# Mutating a nanobody against a peptidoglycan-binding domain

The target is a peptidoglycan-binding domain-containing protein from Pseudomonadota.

Target sequence: MALACSRFSSNAQVLAAASNNPPLKQGAQGEGVRVLQLALIDLGFSMPASTGAGGSLPDGIFGSETARVVSDFQRMSGLAADGEAGTETLTQLDRSIAALSEAAAQAEPLPVRK

Starting nanobody, numbered sequentially along the chain: QVQLQESGGGLVQPGGSLRLSCAASGDISSFVAMGWYRQSPGKQRELVATIYRKAGTYHVYSVKGRFTISRENAKNAWYLQMNSLKPEDTGVYYCHAFEPGEDNSWGQGTQVTVSS

Here is the predicted structure of the unmutated complex.
């Protein structure tokens, strides 16, 4: 299934993780990790250790806090809560974020909307 | 673990309206997601609409423009206004909530039947 959110579909690290090649997990860093962290914050999760004093700009470093928040998102979403962002986690996160921007996919596995 | 109770389901003709309510047993200010899922006969439970704490509201494509989710923090409640109902909206509707560090919370479900 294609990723609907342009920030996800245009980021090579995120695309690779969505194919489990490799998933984003503790020890990873880079812009794809920052995209993941921002998406979780946009849904309402808190990452004070990963965002510093400003609380809004994540550090792009997949540490233990990011793993915990990924695990929370997975549990919320009915996925295996292993704290690693691979195919299932990124597909569900993409669906949730795309819906907020009114570029929403249908609830079923889906066509991308303009 | 918070307890959730739905109300407002029922039988309605196509084109009609229903308003579902979900009452939570406790304070909802820490919830990341507050929403509604539905399960039609022979299908998996699917998301209908949710309110995310920081980022506003989501409605699944098939109900956008017809359904509106809202919340009332003072009453620890959220609602689904369903207008222009279609037979394909028939199913059991479950309210849903998620709080970090907890499991998902679900109501027991309320039946919505759209039929002439």
């Amino acid at each position: 299934m294609a990723l609907a959110c342009s920030r996800f579909s245009s980021n090579a690290q995120v695309l690779a993780a969505a194919s489990n090649n490799p998933p984003l997990k503790q020890g990873a860093q880079g812009e794809g990790v920052r995209v993941l962290q921002l998406a979780l914050i946009d849904l309402g999760f808190s990452m004070p250790a990963s965002t510093g004093a400003g609380g809004s700009l994540p550090d792009g470093i997949f540490g233990s806090e990011t793993a915990r928040v990924v695990s929370d998102f997975q549990r919320m979403s009915g996925l295996a809560a292993d704290g690693e962002a691979g195919t299932e986690t990124l597909t569900q996160l993409d669906r949730s974020i795309a819906a907020l921007s009114e570029a929403a996919a249908q609830a079923e596995p889906l066509p991308v909307r303009k | 673990q918070v307890q959730l109770q739905e109300s407002g389901g029922g039988l309605v003709q196509p084109g009609g309206s229903l308003r579902l309510s979900c009452a939570a047993s406790g304070d909802i200010s820490s919830f990341v997601a507050m929403g509604w899922y539905r399960q039609s006969p022979g299908k998996q439970r699917e998301l209908v609409a949710t309110i995310y704490r920081k980022a506003g509201t989501y409605h699944v494509y098939s109900v956008k423009g017809r359904f509106t989710i809202s919340r009332e923090n003072a009453k620890n409640a959220w609602y689904l206004q369903m207008n222009s109902l279609k037979p394909e909206d028939t199913g059991v509707y479950y309210c849903h909530a998620f709080e970090p560090g907890e499991d998902n919370s679900w109501g027991q479900g309320t039946q919505v039947t759209v039929s002439s």

All structures and binding effects here are computed, and none has been tested by experiment.

## Trial 1: T57E/D103H

Our calculations indicate that T57E/D103H strongly disfavors complex formation, so the starting nanobody remains the working design. T57 in CDR2 only grazes target A99, as D103 in CDR3 does target R75. The variant cannot be placed reliably, and such light contacts do not explain so large a loss.

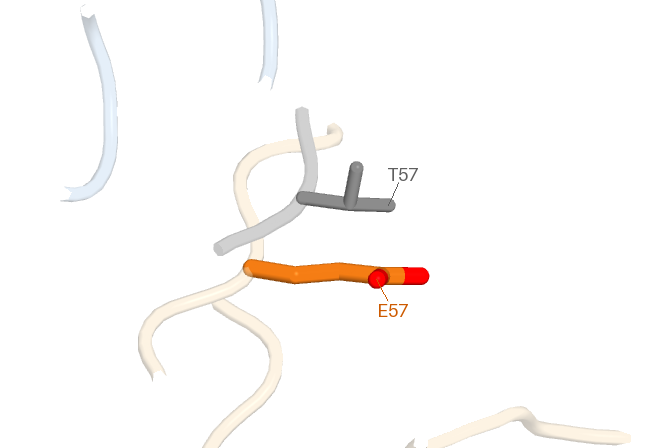
T57E, with the old side chain gray and the new one orange; target residues, blue in close-ups, are too distant to appear. In every panel, a dashed line is a polar contact in that particular model; some don't hold up in repeat predictions, and the text doesn't count them.

## Trial 2: Y52F/T57S

Y52F/T57S is predicted to bind more loosely than the working design. In CDR2, Y52 rests against target L43 and L100 and hydrogen-bonds to target S96. Phenylalanine keeps the ring but lacks the hydroxyl. That may be the cost, though the variant's placement is uncertain and T57S could contribute.

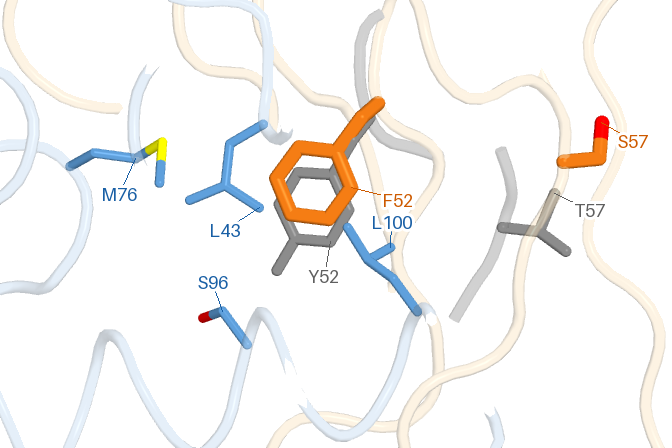
Y52F/T57S superposed on the earlier pose, with target L43, M76, S96 and L100.

## Trial 3: E102P/N104E

In the model, the E102P/N104E variant seems to bind less strongly. Beforehand, the backbone of binder E102 hydrogen-bonds to target R75, and binder N104 bonds to the backbone of target R75 and M76. No dependable pose emerges, but proline lacks a backbone NH and glutamate a side-chain donor, so either could disrupt these CDR3 bonds.

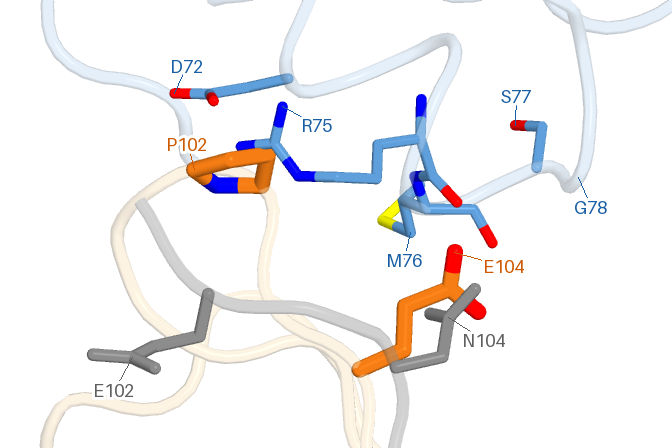
E102P/N104E overlaid on the earlier pose, near target D72, R75 and M76.

## Trial 4: Y52S/K54R

The computed effect of Y52S/K54R on binding is highly detrimental. Serine removes the ring that meets target L43 and L100, while arginine enlarges a CDR2 side chain lying against target G44. Lost hydrophobic packing is a plausible cause, although there is no trustworthy complex to confirm it.

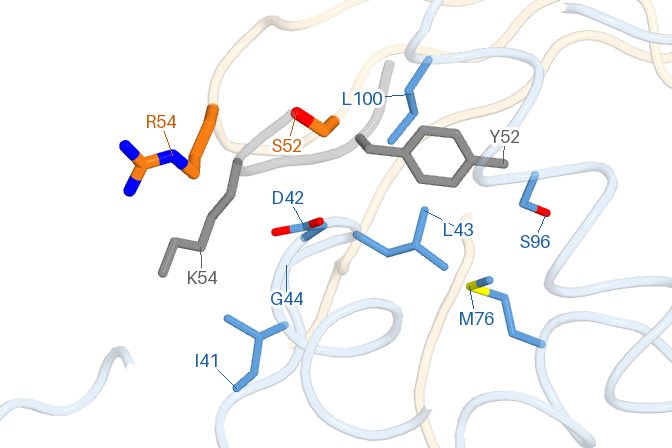
Y52S/K54R placed on the earlier pose, with target L43, G44, S96 and L100.

## Trial 5: P100Y/N104T

For P100Y/N104T, the prediction is reduced binding. Binder P100 only brushes target D72, but its rigidity may shape CDR3. Threonine at 104 may be too short to reach the target backbone as asparagine does. With the pose unresolved, both explanations stay open.

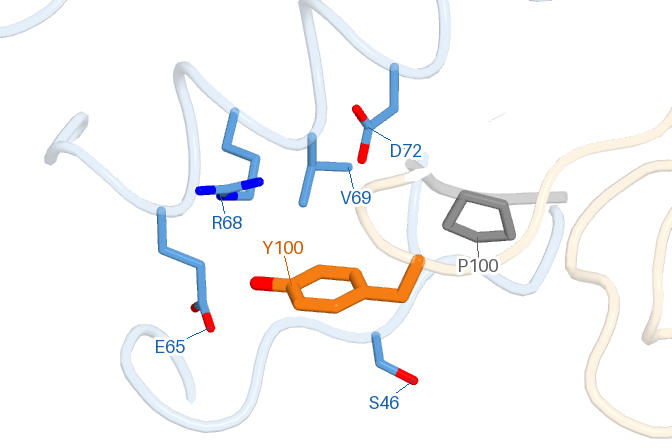
P100Y beside target S46, E65, R68, V69 and D72.

## Trial 6: V32I/R53K

Calculations indicate that V32I/R53K is roughly neutral toward complex formation, and the working design is unchanged. In CDR1, I32 keeps valine's packing against target loop residues G44 and F45 and adds target M76. K53 loses arginine's hydrogen bond to the target G44 backbone.

The nanobody shifts: its Y37 and K54 gain bonds to the target backbone, while other contacts go, including a salt bridge from binder K64 to target E102. Gains and losses may cancel.

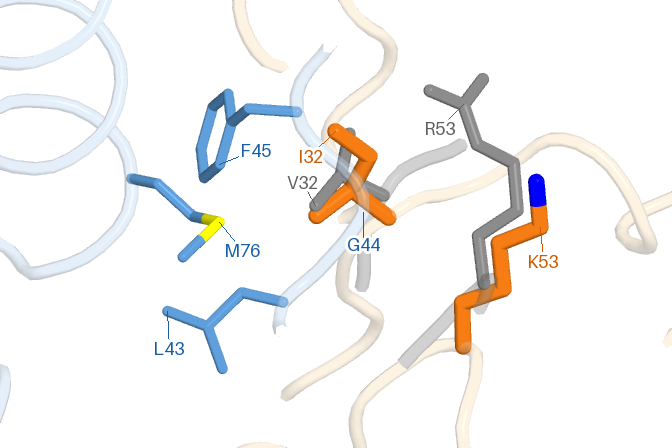
V32I/R53K with target L43, G44, F45 and M76.

## Trial 7: V32M/T57P

V32M/T57P is expected to bind more loosely than the working design. Methionine puts a long, flexible chain where compact V32 meets target G44 and F45, and proline restricts the CDR2 backbone. Either might spoil the fit, but the model settles on no clear arrangement.

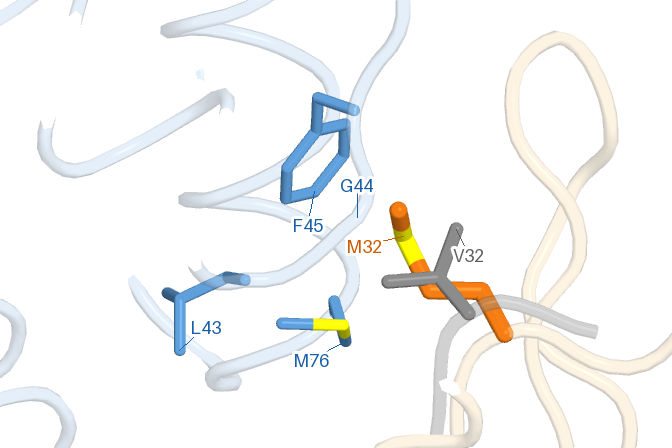
V32M with target L43, G44, F45 and M76.

## Trial 8: Y58K/D103E

The Y58K/D103E variant appears to bind more strongly in the model and becomes the working design. Binder D103 hardly reaches target R75, whereas E103, one carbon longer, lies against it and forms a salt bridge in a shifted pose. In CDR2, K58 gives up tyrosine's packing against target A99 and only skims target A103. Glutamate's reach is an appealing explanation, but neither mutation is tested alone.

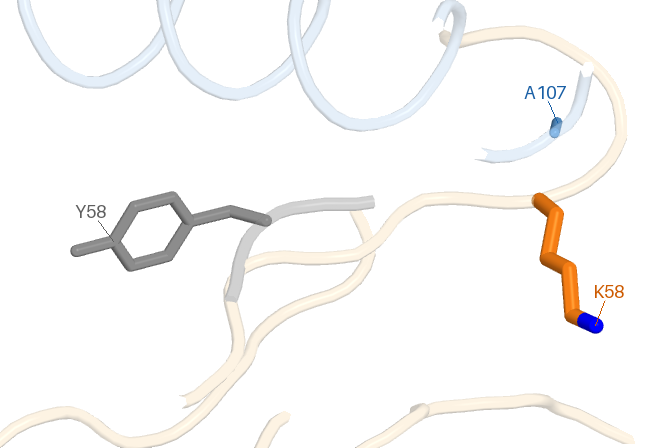
Y58K near target A107, with the earlier binder superposed on the variant's pose.

## Trial 9: S30R/E102Q

The predicted effect of S30R/E102Q is favorable, and both mutations join Y58K/D103E in the working design. CDR1 position 30 has no lasting target contact before or after, and Q102 keeps the backbone hydrogen bond to target R75.

The pose moves, costing binder A55 its packing against target L100 and binder E103 its salt bridge. The contacts therefore do not explain the gain, though the more positive net charge might matter.

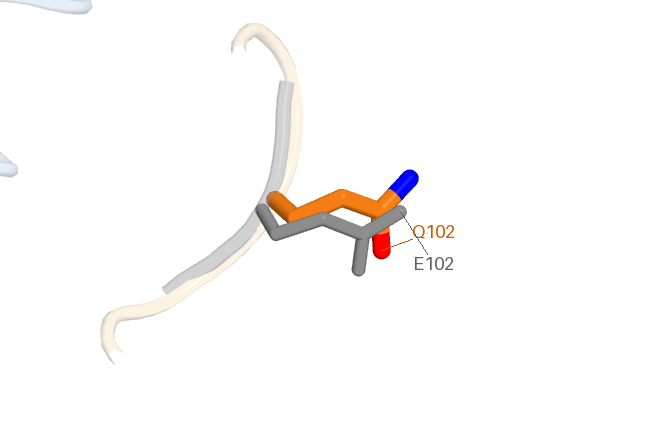
E102Q, with no target residue near enough to draw.

## Trial 10: A55G/H59P

The prediction for A55G/H59P is weaker binding, so the pair is dropped. In the working design, H59 lies against target L100 and A55 touches it lightly. Neither replacement holds a contact, and binder K54 slips off target L43. Glycine's flexibility and proline's constraint may also reshape CDR2.

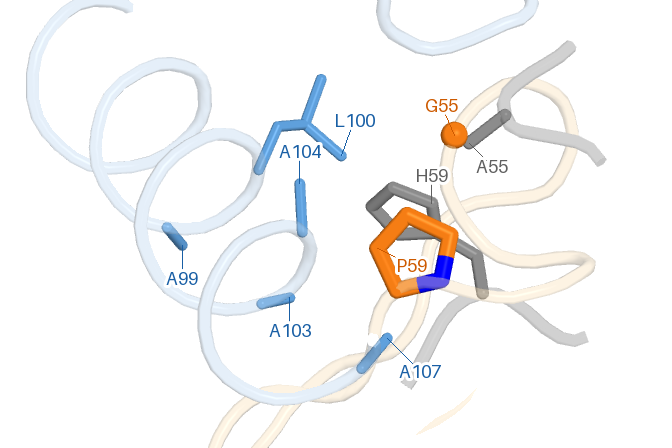
A55G/H59P with target A99, L100, A103, A104 and A107.

## Trial 11: V32G/N104T

By our calculations, V32G/N104T strongly disfavors complex formation, and no reliable pose is found. Glycine removes the side chain that meets target G44 and F45, while threonine replaces the amide that bonds to the backbone of target R75 and M76. Two anchoring points may weaken at once.

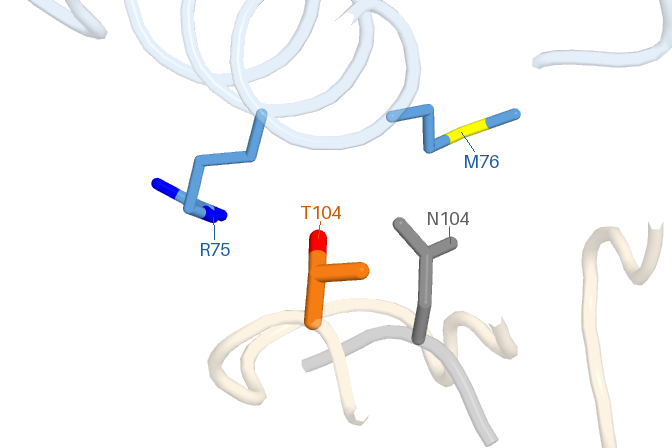
N104T beside target R75 and M76.

## Trial 12: V32M/Q102R

V32M/Q102R is predicted to bind far more loosely than the working design. M32 adds contact with target M76, and R102 keeps the backbone bond to target R75. However, the pose shifts and two hydrogen bonds disappear: binder R53 to target G44, and binder G101 to target D72. The bulkier residues may push their neighbors out of register.

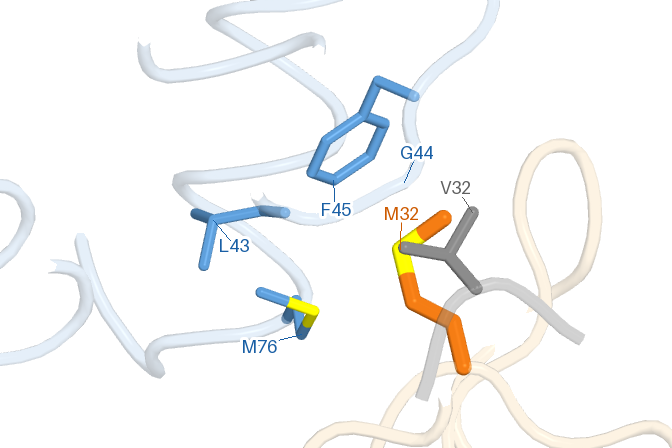
V32M among target L43, G44, F45 and M76.

## Trial 13: V32F/Q102E

The modeled V32F/Q102E variant seems to bind much less strongly. F32 adds contacts with target L43 and M76, but the restored binder E102 scarcely meets target R75. Binder R53 and G101 again lose their hydrogen bonds, and binder F98 leaves target F45. Extra packing at one position apparently need not improve the overall fit.

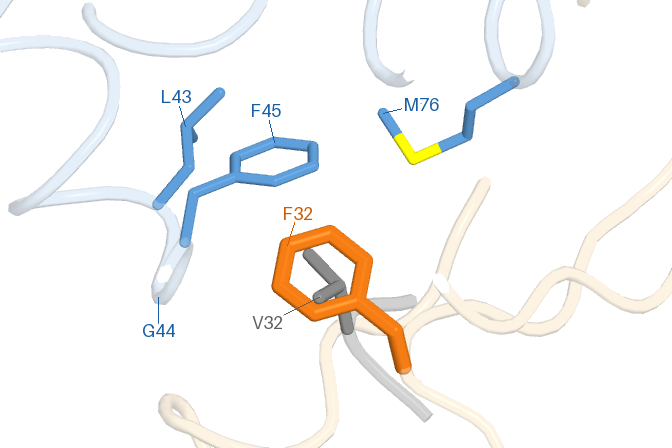
V32F with target L43, G44, F45 and M76.

## Trial 14: F98Y/P100Y

The computed effect of F98Y/P100Y is severely detrimental. In the working design's CDR3, F98 nestles against target F45, D72, R75 and M76, and P100 also meets F45. An added hydroxyl at 98 or a large ring at 100 could crowd this patch, though the variant's position is uncertain.

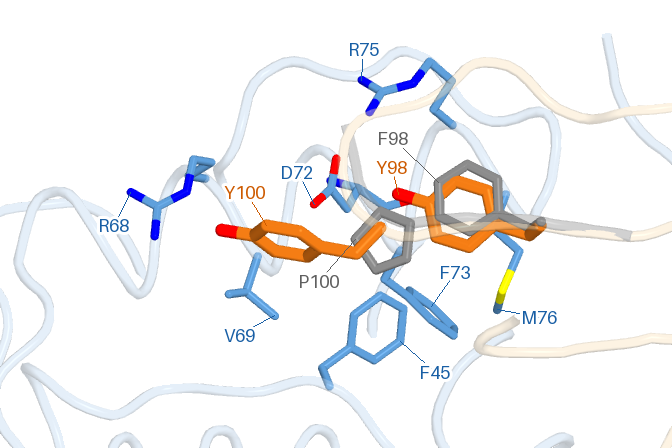
F98Y/P100Y overlaid on the earlier pose, with target F45, D72, R75 and M76.

## Trial 15: H96T/G101E

For H96T/G101E, the prediction is greatly reduced binding. In CDR3, T96 loses histidine's faint contact with target M76, and E101 trades glycine's backbone bond to target D72 for a salt bridge with target R68.

The shifted framework gains contacts with target S77 and G78, but binder R53, K54 and P100 lose theirs with target G44, L43 and F45, respectively. The new contacts seem not to repay those losses.

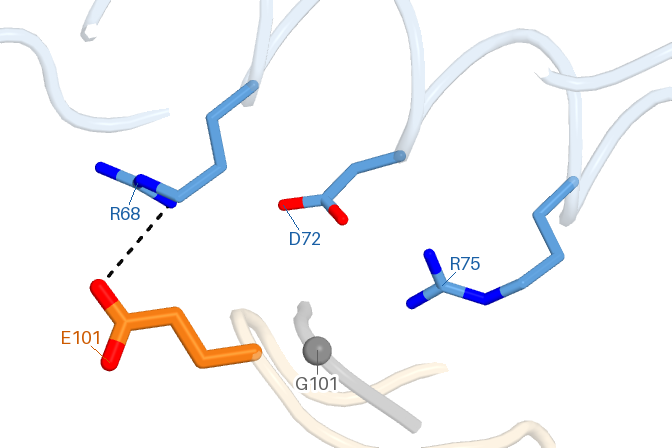
G101E beside target R68, D72 and R75.

## Trial 16: A33W/E103Q

Calculations indicate that A33W/E103Q heavily disfavors complex formation. A33 in CDR1 sits against target M76, where tryptophan probably lacks room. Glutamine at 103 also removes a negative charge next to target R75. No convincing pose emerges, and the two effects cannot be separated.

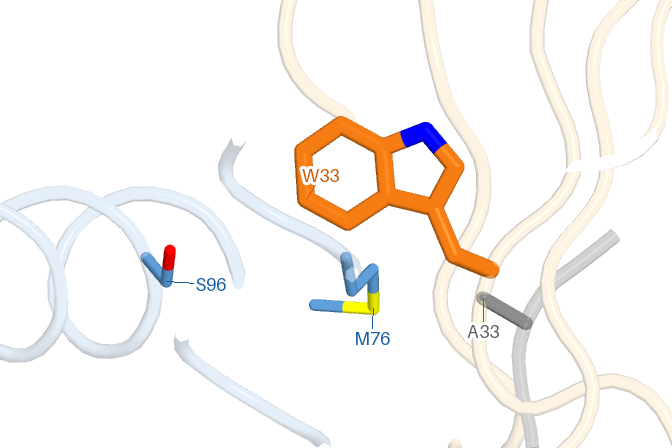
A33W with target M76 and S96.

## Trial 17: R53I/F98L

R53I/F98L is expected to bind far more loosely than the working design. Isoleucine cannot make arginine's side-chain bond to the target G44 backbone, and leucine lacks the flat ring that F98 presents to target F45 and M76. Both losses could matter, but the variant cannot be positioned with confidence.

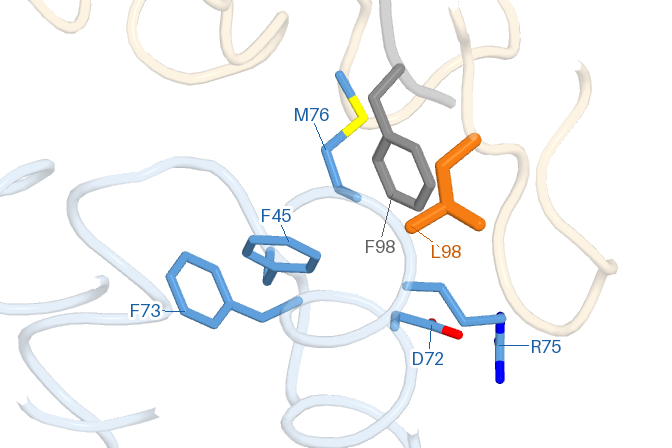
F98L with target F45, D72, F73, R75 and M76.

## The resulting design

The best design carries S30R/Y58K/E102Q/D103E. It is predicted to bind far better than the starting nanobody, with moderate confidence in the modeled interface.

Final sequence: QVQLQESGGGLVQPGGSLRLSCAASGDISRFVAMGWYRQSPGKQRELVATIYRKAGTKHVYSVKGRFTISRENAKNAWYLQMNSLKPEDTGVYYCHAFEPGQENSWGQGTQVTVSS

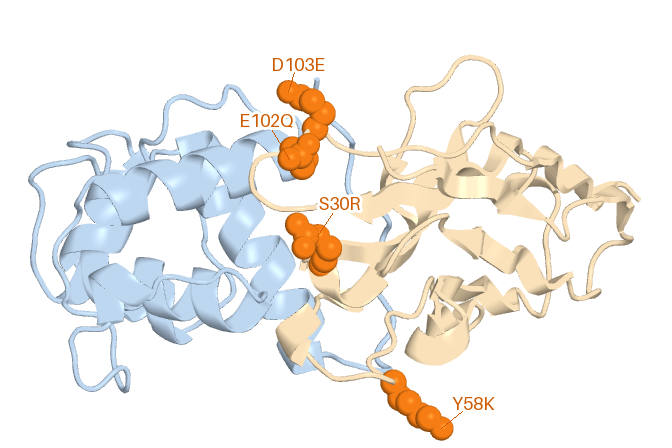
The final complex, with the target pale blue, the binder pale orange and the side chains changed by S30R/Y58K/E102Q/D103E as orange spheres.

## What this target wants from a binder

The predictions favor a close fit over target G44 and F45 and the helical residues D72, R75 and M76. The binder supplies compact hydrophobic V32, small A33, aromatic F98 and rigid P100. Around them, the backbones of G101 and Q102 and the amide of N104 provide hydrogen bonds.

In CDR2, the favored Y52 offers a ring to target L43 and L100 and a hydroxyl to target S96. R53 donates a bond to target G44, K54 lies along target D42 to G44, and H59 covers target L100. Framework residues, including R45, L47 and S62, also bond to the backbone of the target's C-terminal loop, though no trial probes them.

Because mutations come in pairs, individual preferences are inferences. The predictions favor glutamate at binder position 103 together with lysine at 58, and neutral glutamine at 102 together with arginine at 30. Isoleucine at 32 appears tolerated. They disfavor pairs that put glycine, methionine or phenylalanine at 32, add bulk at 33, introduce proline at 57, 59 or 102, or replace Y52, F98, P100, G101 or N104. New contacts are best avoided when they displace the binder's hydrogen bonds to both target G44 and D72.